Designing a minibinder for an MGMT family protein from Vibrio

The target is a Vibrio MGMT family protein, with this sequence: MQSTTKALLKQKFLESVFTVVYAIPSGKVSTYGDVARIAGYPGYARHVGKALSGLPTDSKLPWFRVINSQGKISLQGSDYQRQYQELINDGIAVSSSGKVSLRQYRWEP

Starting binder: SNEESDEEFFPSDEDEVNMIKIETKHLAKADIKDGIAKKMVKQLMKYIKEDKPDELKELFIKYVARQLEKAKQ

Backbone model:
Amino acid sequence: MQSTTKALLKQKFLESVFTVVYAIPSGKVSTYGDVARIAGYPGYARHVGKALSGLPTDSKLPWFRVINSQGKISLQGSDYQRQYQELINDGIAVSSSGKVSLRQYRWEP
Amino acid sequence: SNEESDEEFFPSDEDEVNMIKIETKHLAKADIKDGIAKKMVKQLMKYIKEDKPDELKELFIKYVARQLEKAKQ
């Protein structure tokens, strides 16, 4: 019974987060903290990161539109390159250091 | 996912109670048509206000069990 409660809480969190991420328009970005807050879970930015890192490789969720609060890709290695390319393909300018202008691209729903 | 994955996602009792509070507040804003569920959510909100985490957790478990039974219908 107790383990069922944690599973339900995780499911509700994931549903809310994925709904918010699906809503990020093409050409816009959000931050892990913004996604958490918009999803109704303020202060859970790290858990948003965990949720997105657990996506299957063939996910259609636009996970790449979520960056850190400094406007940077925080992933490393091949995941960094994947996010970089996805952002470019989405019409979002990314500097050589992985920086995105939050002033220009931040989604404000 | 297995039970260890869910435990790692919310590893402490304080995390679990916090998430129950958040979920309860979301439910309180929803337009709940089920009269029994609506009463349970009102009582959950009362336990949050009174800072009664043990009672909150126990009632939330009953709420989850009830909603799962209804979903099987």
């Amino acid at each position: 019974m107790q383990s069922t409660t944690k599973a339900l809480l995780k499911q509700k969190f994931l549903e809310s987060v994925f709904t918010v991420v699906y809503a990020i328009p093409s050409g816009k970005v959000s931050t892990y903290g913004d996604v958490a807050r918009i999803a109704g879970y303020p202060g859970y930015a790290r858990h948003v990161g965990k949720a997105l890192s657990g996506l299957p490789t063939d996910s259609k969720l636009p996970w790449f539109r979520v960056i850190n609060s400094q406007g940077k890709i925080s992933l490393q290695g091949s995941d960094y390159q994947r996010q970089y390319q996805e952002l470019i393909n989405d019409g979002i300018a990314v500097s050589s250091s992985g920086k995105v202008s939050l002033r220009q691209y931040r989604w404000e729903p | 996912s297995n039970e260890e994955s869910d435990e790692e996602f919310f590893p402490s009792d304080e995390d679990e109670v916090n998430m129950i509070k958040i979920e309860t507040k979301h439910l309180a804003k929803a337009d709940i048509k089920d009269g029994i569920a609506k009463k349970m959510v009102k009582q959950l909100m009362k336990y949050i206000k009174e800072d009664k985490p043990d009672e909150l957790k126990e009632l939330f478990i009953k709420y989850v069990a009830r909603q799962l039974e209804k979903a099987k219908q």

All structures here come from a model, and all effects on binding are predicted from them rather than measured.

What happens when a binder loop takes the mutation p.Pro11Glu?

Prediction: The design scores far above the start and becomes the incumbent, the design on which the next step builds. Proline only grazes target Lys6, whereas glutamate forms salt bridges with target Arg46 and Lys50. Nearby contacts also rearrange: binder Asp15 gains a hydrogen bond to target His47, and binder Phe10 loses a backbone hydrogen bond to target Lys6. Matching an acid to this basic patch probably drives the gain.

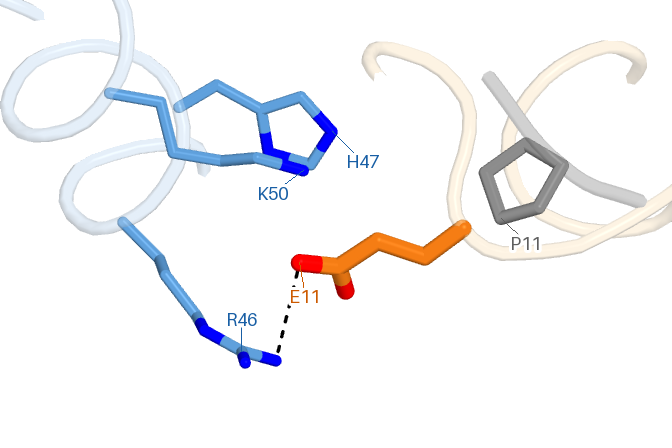
The mutation p.Pro11Glu, with the old side chain in gray, the new one in orange, and target Arg46, His47 and Lys50 in blue. Throughout, dashed lines are the polar contacts of just the one model drawn; only those that persist from model to model count as bonds in the text.

How does the binder fare with p.Phe9Leu in helix 1 and p.Ile61Val in helix 4?

Prediction: It scores far below the incumbent. Leucine keeps the ring's contacts with target Lys10, Phe13 and His47 and adds Tyr44, but loses the backbone hydrogen bond to His47. Valine hardly reaches the target, where isoleucine rests against Met1 and Gln2. Salt bridges to target Lys6 and Lys50 also disappear. Either mutation could be responsible, and neither is kept.

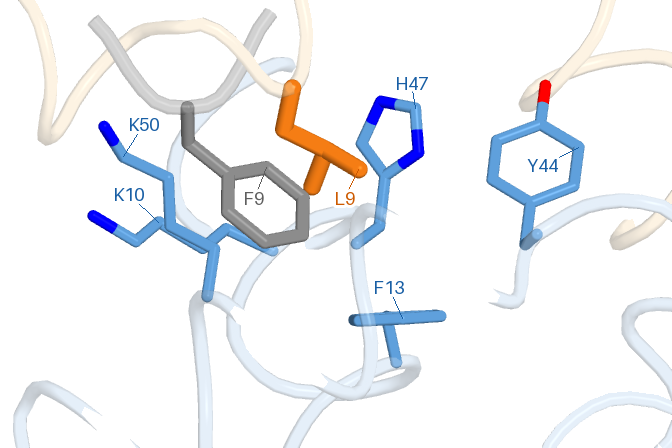
The mutation p.Phe9Leu beside target Lys10, Phe13, Tyr44, His47 and Lys50.

What does p.Glu23Ile in helix 2 do when paired with p.Ile61Leu?

Prediction: The pair scores far below the incumbent and is dropped. Beforehand, binder Glu23 lies against target Leu9 and Lys12, and binder Ile61 against target Met1 and Gln2. The variant cannot be placed reliably, so its contacts are unknown. Removing an acid beside a lysine may be costly, but this step does not separate the two changes.

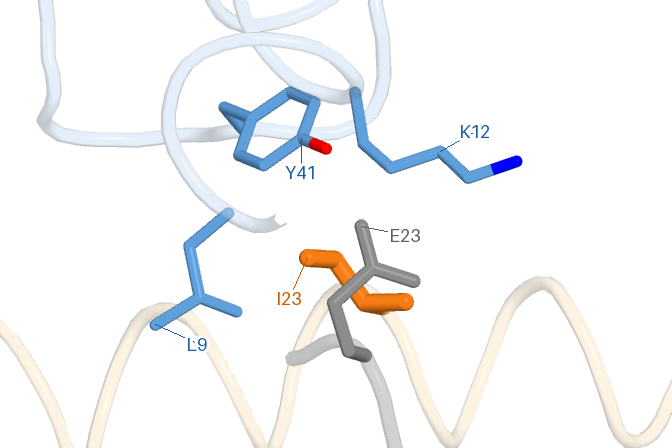
The mutation p.Glu23Ile with target Leu9, Lys12 and Tyr41.

What follows from p.Glu16Phe and p.Ile22Val, both in helix 2?

Prediction: This design scores above the incumbent and replaces it. Glutamate at position 16 touches only target Lys6, while phenylalanine spreads across Gln2, Thr5, Lys6 and Leu9 on the same target helix. The smaller valine keeps target Tyr41 and gives up Tyr44, as binder Met19 gains contact with the former and a backbone hydrogen bond to the latter. Improved packing is a plausible cause, with the credit belonging to the pair.

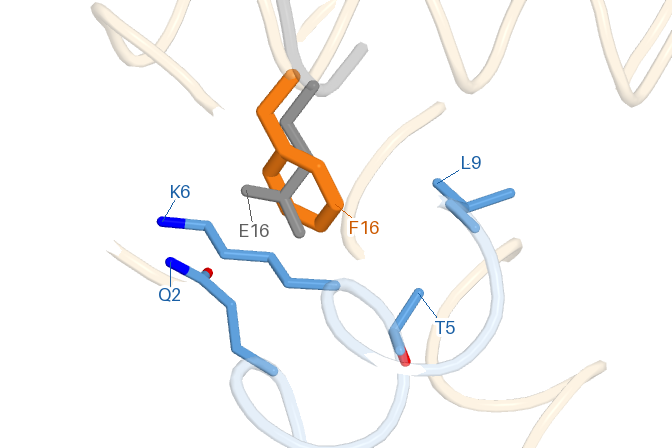
The mutation p.Glu16Phe with target Gln2, Thr5, Lys6 and Leu9.

What if helix 2 exchanges two acids through p.Asp15Leu and p.Glu23Lys?

Prediction: The result scores far below the incumbent, so both acids stay. Binder Asp15 hydrogen-bonds to target His47 and has a backbone hydrogen bond with Tyr44, while binder Glu23 meets target Leu9 and Lys12. No dependable arrangement emerges for the variant. Leucine's side chain cannot hydrogen-bond, and the new lysine may repel target Lys12, so both could contribute.

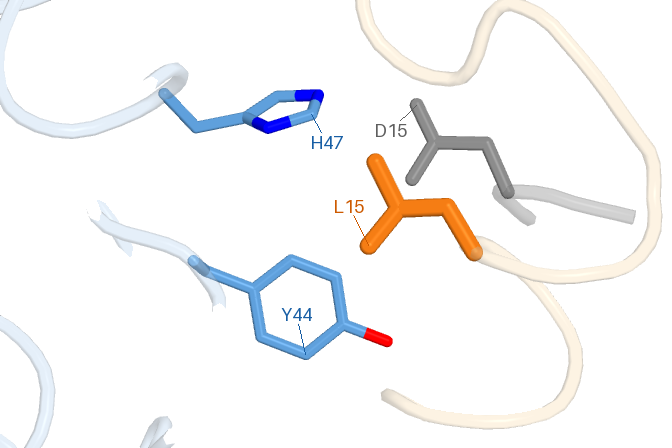
The mutation p.Asp15Leu near target Tyr44 and His47.

How do p.His26Leu in helix 2 and p.Phe60Gln in helix 4 affect the design?

Prediction: Together they score far below the incumbent and are discarded. Histidine sits against target Gly40 and Tyr41 and hydrogen-bonds to the Gly40 backbone, but leucine makes no lasting contact. Phenylalanine covers target Thr5 and Leu9, whereas glutamine merely brushes Thr5. A polar link and a hydrophobic contact vanish at once, leaving their separate costs unknown.

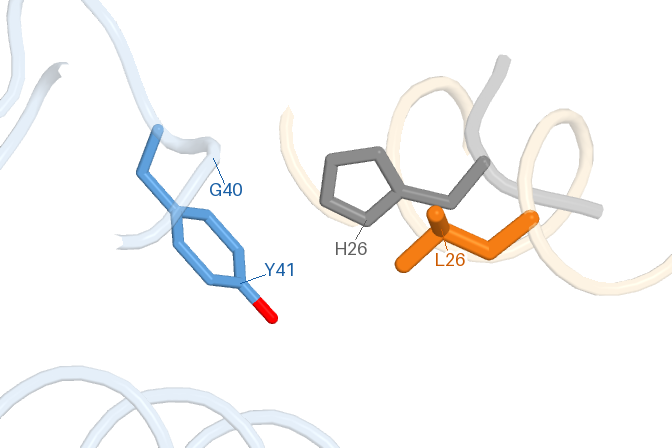
The mutation p.His26Leu beside target Gly40 and Tyr41.

What does p.Phe16Thr do on its own in helix 2?

Prediction: It scores about level with the incumbent, which keeps Phe16. The ring lies across target Gln2, Thr5, Lys6 and Leu9, while threonine only skims Lys6 and Leu9. Other contacts shift, with binder Phe9 gaining target Lys50 and binder Glu7 losing its salt bridge to target Lys6. An aromatic ring at position 16 therefore seems dispensable, despite its broad footprint.

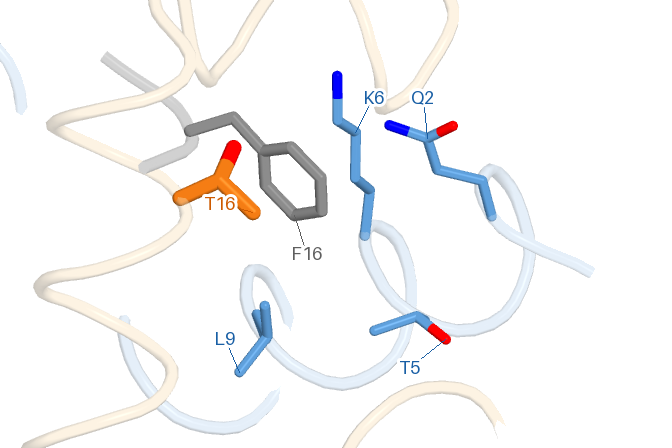
The mutation p.Phe16Thr with target Gln2, Thr5, Lys6 and Leu9.

What is the effect of p.Gln43Lys in helix 3?

Prediction: The design scores roughly the same as the incumbent, and the mutation is not carried forward. Neither glutamine nor lysine holds a contact with the target, which probably explains why the added positive charge matters so little here.

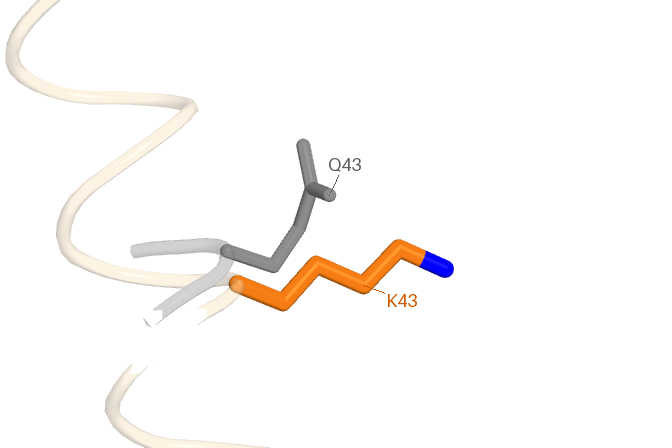
The mutation p.Gln43Lys, with no target residue near enough to draw.

How does the binder respond to p.Ser1Gln at its N-terminus and p.Glu11Asp in the loop after helix 1?

Prediction: It scores far below the incumbent, and neither change is retained. Position 1 stays off the target with either residue. Aspartate loses the salt bridges that glutamate makes with target Arg46 and Lys50, and the binder shifts on the target. Although the mutations are not tested apart, the likely lesson is reach: aspartate has the same charge on a side chain one carbon shorter.

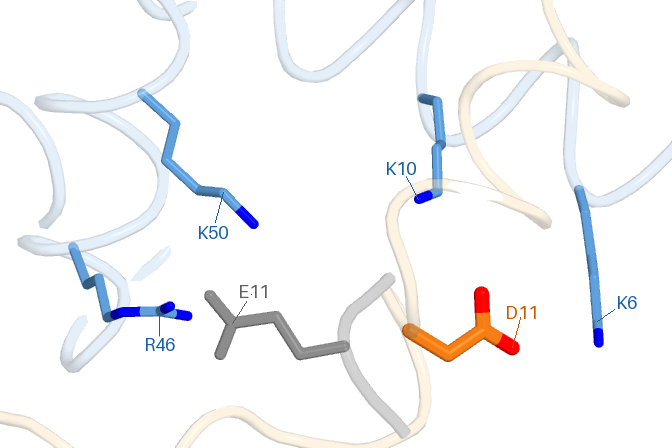
The mutation p.Glu11Asp with target Lys6, Lys10, Arg46 and Lys50.

What comes of swapping two rings with p.Phe16His and p.Phe60Trp?

Prediction: This variant scores far below the incumbent and is set aside. Both binder phenylalanines contact target Thr5 and Leu9, and Phe16 also reaches target Gln2 and Lys6. The new complex is too uncertain to read. Since position 16 accepts polar threonine, crowding by tryptophan at position 60 is a reasonable suspicion, though histidine may share the blame.

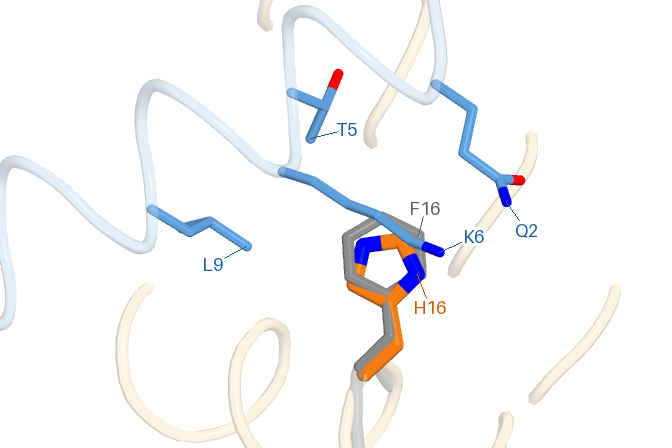
The mutation p.Phe16His overlaid on the incumbent's pose, with target Gln2, Thr5, Lys6 and Leu9.

What happens with the neighboring loop mutations p.Phe10Tyr and p.Glu11Gln?

Prediction: They score far below the incumbent, which stands. Binder Phe10 leans on target Lys6, and binder Glu11 pairs with target Arg46 and Lys50. The variant has no trustworthy placement. Glutamine has glutamate's length but cannot form salt bridges, suggesting that charge matters too, although the added tyrosine hydroxyl may also play a part.

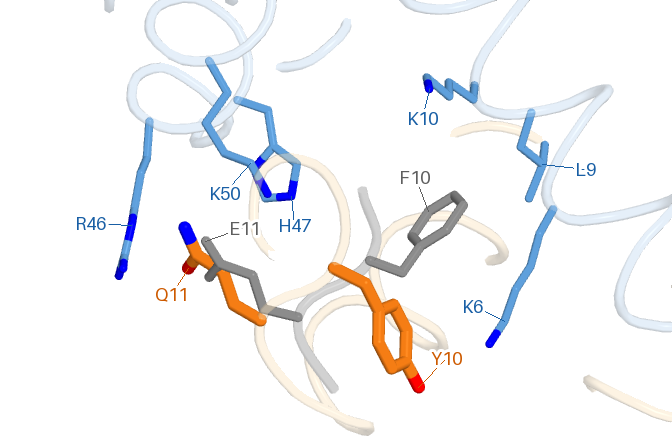
The mutations p.Glu11Gln and p.Phe10Tyr overlaid on the incumbent's pose, with target Lys6, Leu9, Lys10, Arg46, His47 and Lys50.

Where do p.Phe16Tyr and p.Ile61Ala leave the design?

Prediction: It scores on a par with the incumbent, so neither is adopted. Tyrosine covers the same target residues as phenylalanine: Gln2, Thr5, Lys6 and Leu9. Alanine surrenders most of isoleucine's contact with target Met1, Gln2 and Thr5, while binder Glu23 gains a hydrogen bond to target Tyr41. Bulk at position 61 appears optional, unless the changes offset each other.

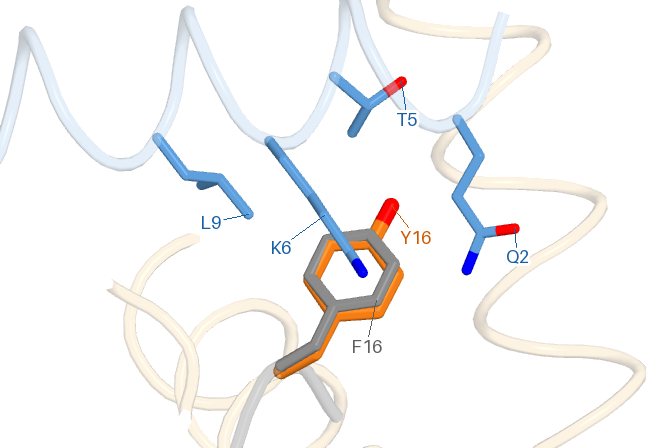
The mutation p.Phe16Tyr with target Gln2, Thr5, Lys6 and Leu9.

What does a single added hydroxyl, p.Phe9Tyr, do in helix 1?

Prediction: The design scores far below the incumbent, and phenylalanine stays. That residue nestles among target Lys10, Phe13 and His47, whereas the tyrosine variant finds no convincing fit. This step isolates the mutation, so position 9 is clearly sensitive. The site may lack room for the hydroxyl, or bury it without a hydrogen-bonding partner.

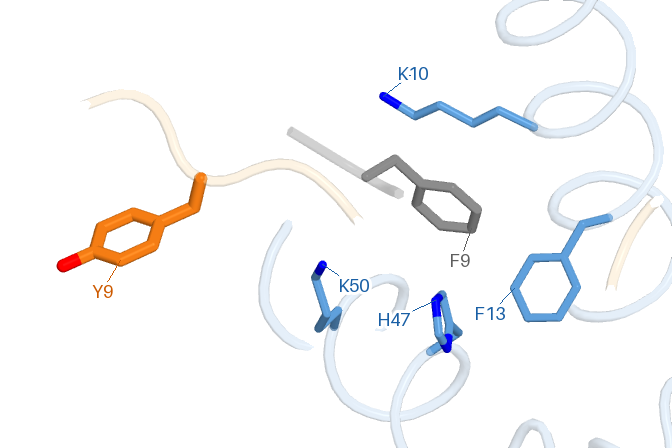
The mutation p.Phe9Tyr overlaid on the incumbent's pose, with target Lys10, Phe13, His47 and Lys50.

How does helix 4 take p.Lys57Leu together with p.Val64Thr?

Prediction: The combination scores far below the incumbent and is not kept. Binder Lys57 only grazes target Gln2, while binder Val64 rests on target Leu8. The variant's contacts cannot be established. Threonine is shaped like valine but would bring a hydroxyl to a hydrophobic contact, a possible penalty that cannot be separated from the loss of lysine.

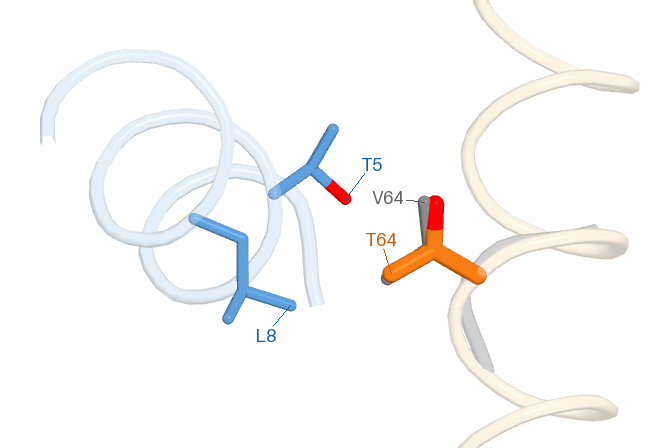
The mutation p.Val64Thr overlaid on the incumbent's pose, with target Thr5 and Leu8.

What if the binder carries p.Glu23Arg and p.Phe60Tyr?

Prediction: It scores far below the incumbent, and both are dropped. The original glutamate touches target Leu9 and Lys12, and the phenylalanine touches target Thr5 and Leu9. How the variant would sit is unresolved. Arginine could repel target Lys12, and tyrosine adds polarity near target Leu9. Each replacement at binder positions 23 and 60 so far has a partner mutation, so these remain inferences.

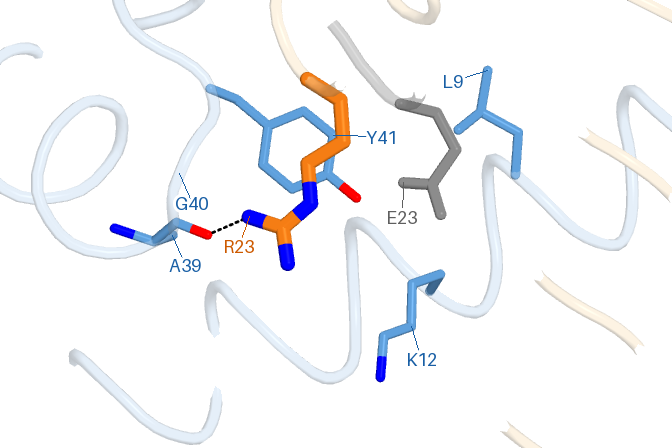
The mutation p.Glu23Arg with target Leu9, Lys12, Ala39, Gly40 and Tyr41.

How does a larger ring, p.Phe16Trp, fare in helix 2?

Prediction: Tryptophan scores below the incumbent and is not adopted. It retains phenylalanine's contacts with target Gln2, Thr5 and Lys6 but loses Leu9, while binder Glu23 gains a hydrogen bond to target Tyr41. Threonine is tolerated with little contact to Leu9, so awkward bulk seems a better explanation than that lost contact alone.

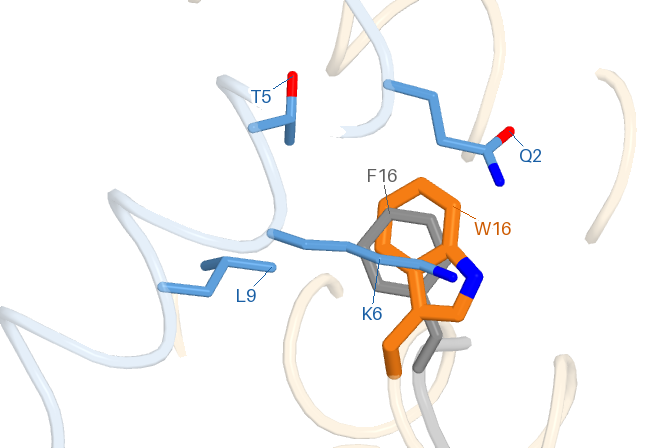
The mutation p.Phe16Trp with target Gln2, Thr5, Lys6 and Leu9.

What results from p.Phe10Asp in the loop and p.His26Phe in helix 2?

Prediction: The pair scores far below the incumbent, which remains in place. Aspartate gives up phenylalanine's contact with target Lys6. The new ring at position 26 loses histidine's hold on target Gly40 and Tyr41, including the hydrogen bond. The binder shifts, and salt bridges to target Lys6 and Arg46 break, although binder Asp15 gains contact with target Tyr44. Placing an acid near a lysine evidently does not guarantee a salt bridge.

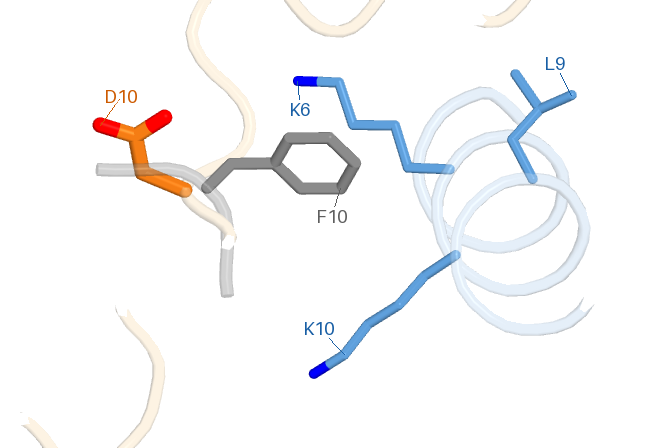
The mutation p.Phe10Asp with target Lys6, Leu9 and Lys10.

What do p.Asp15Glu and p.Asn18Asp do together in helix 2?

Prediction: They score above the incumbent, and both are carried forward. Glutamate keeps aspartate's hydrogen bond to target His47 and trades a backbone hydrogen bond with Tyr44 for a salt bridge to Arg46. Binder Asp18 hydrogen-bonds to target Tyr44, which asparagine only brushes. Binder Glu23 also gains a hydrogen bond to target Tyr41, while binder Glu11 loses its bridge to target Lys50. Extra reach and negative charge plausibly suit this basic region, though neither mutation is isolated.

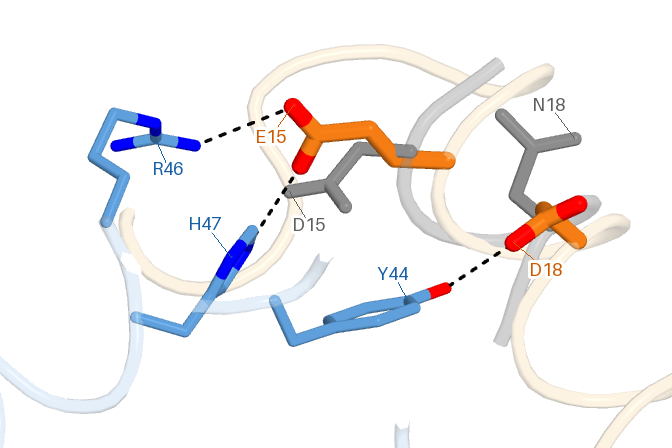
The mutations p.Asp15Glu and p.Asn18Asp with target Tyr44, Arg46 and His47.

What is the effect of p.Met19Gln in helix 2?

Prediction: Glutamine scores far below the incumbent, so methionine stays. Methionine lies among target Leu9, Phe13, Tyr41 and Tyr44 and shares a backbone hydrogen bond with Tyr44. The variant yields no reliable complex. Glutamine is similar in size, so its polar amide is probably a poor match for this hydrophobic, aromatic site.

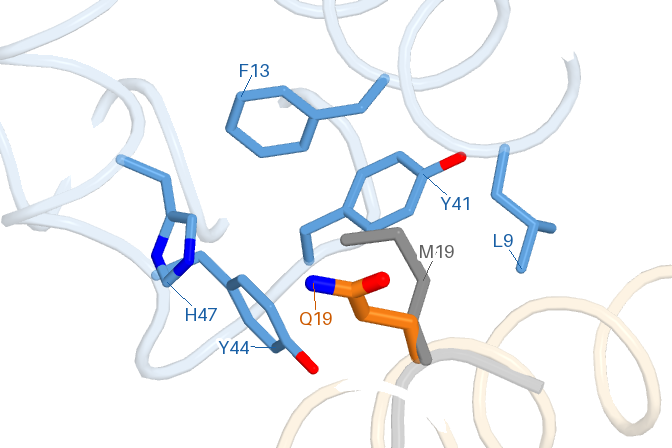
The mutation p.Met19Gln overlaid on the incumbent's pose, with target Leu9, Phe13, Tyr41, Tyr44 and His47.

The best design overall carries p.Pro11Glu, p.Asp15Glu, p.Glu16Phe, p.Asn18Asp and p.Ile22Val. It scores far above the start, and its interface is predicted with confidence.

Final binder: SNEESDEEFFESDEEFVDMIKVETKHLAKADIKDGIAKKMVKQLMKYIKEDKPDELKELFIKYVARQLEKAKQ

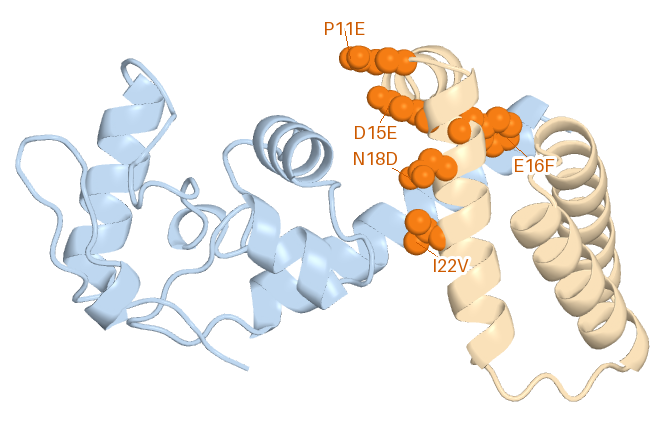
The whole final complex, with the target in pale blue, the binder in pale orange, and side chains that differ from the start as orange spheres.

Against this target, the predictions favor acids facing the patch around its Arg46, His47 and Lys50. Glutamate at binder position 11 has the clearest support, apparently for both its charge and its reach. Binder Glu15 and Asp18 help as a pair, engaging target Arg46, His47 and Tyr44.

They also favor nonpolar side chains over target Leu8, Leu9 and Phe13. Single mutations point to binder Phe9 and Met19 as anchors, where even a similarly sized but more polar residue is best avoided. Paired mutations suggest, less firmly, keeping binder Phe10, Phe60 and Val64 for packing, along with Glu23 and His26 for hydrogen bonds to target Tyr41 and Gly40.

Binder position 16 is freer, accepting phenylalanine, threonine or, alongside Ala61, tyrosine, and position 43 appears indifferent to lysine. The predictions count against tryptophan at position 16 and, on the evidence of paired mutations, against a shorter or neutral residue at position 11 and a positive charge at position 23.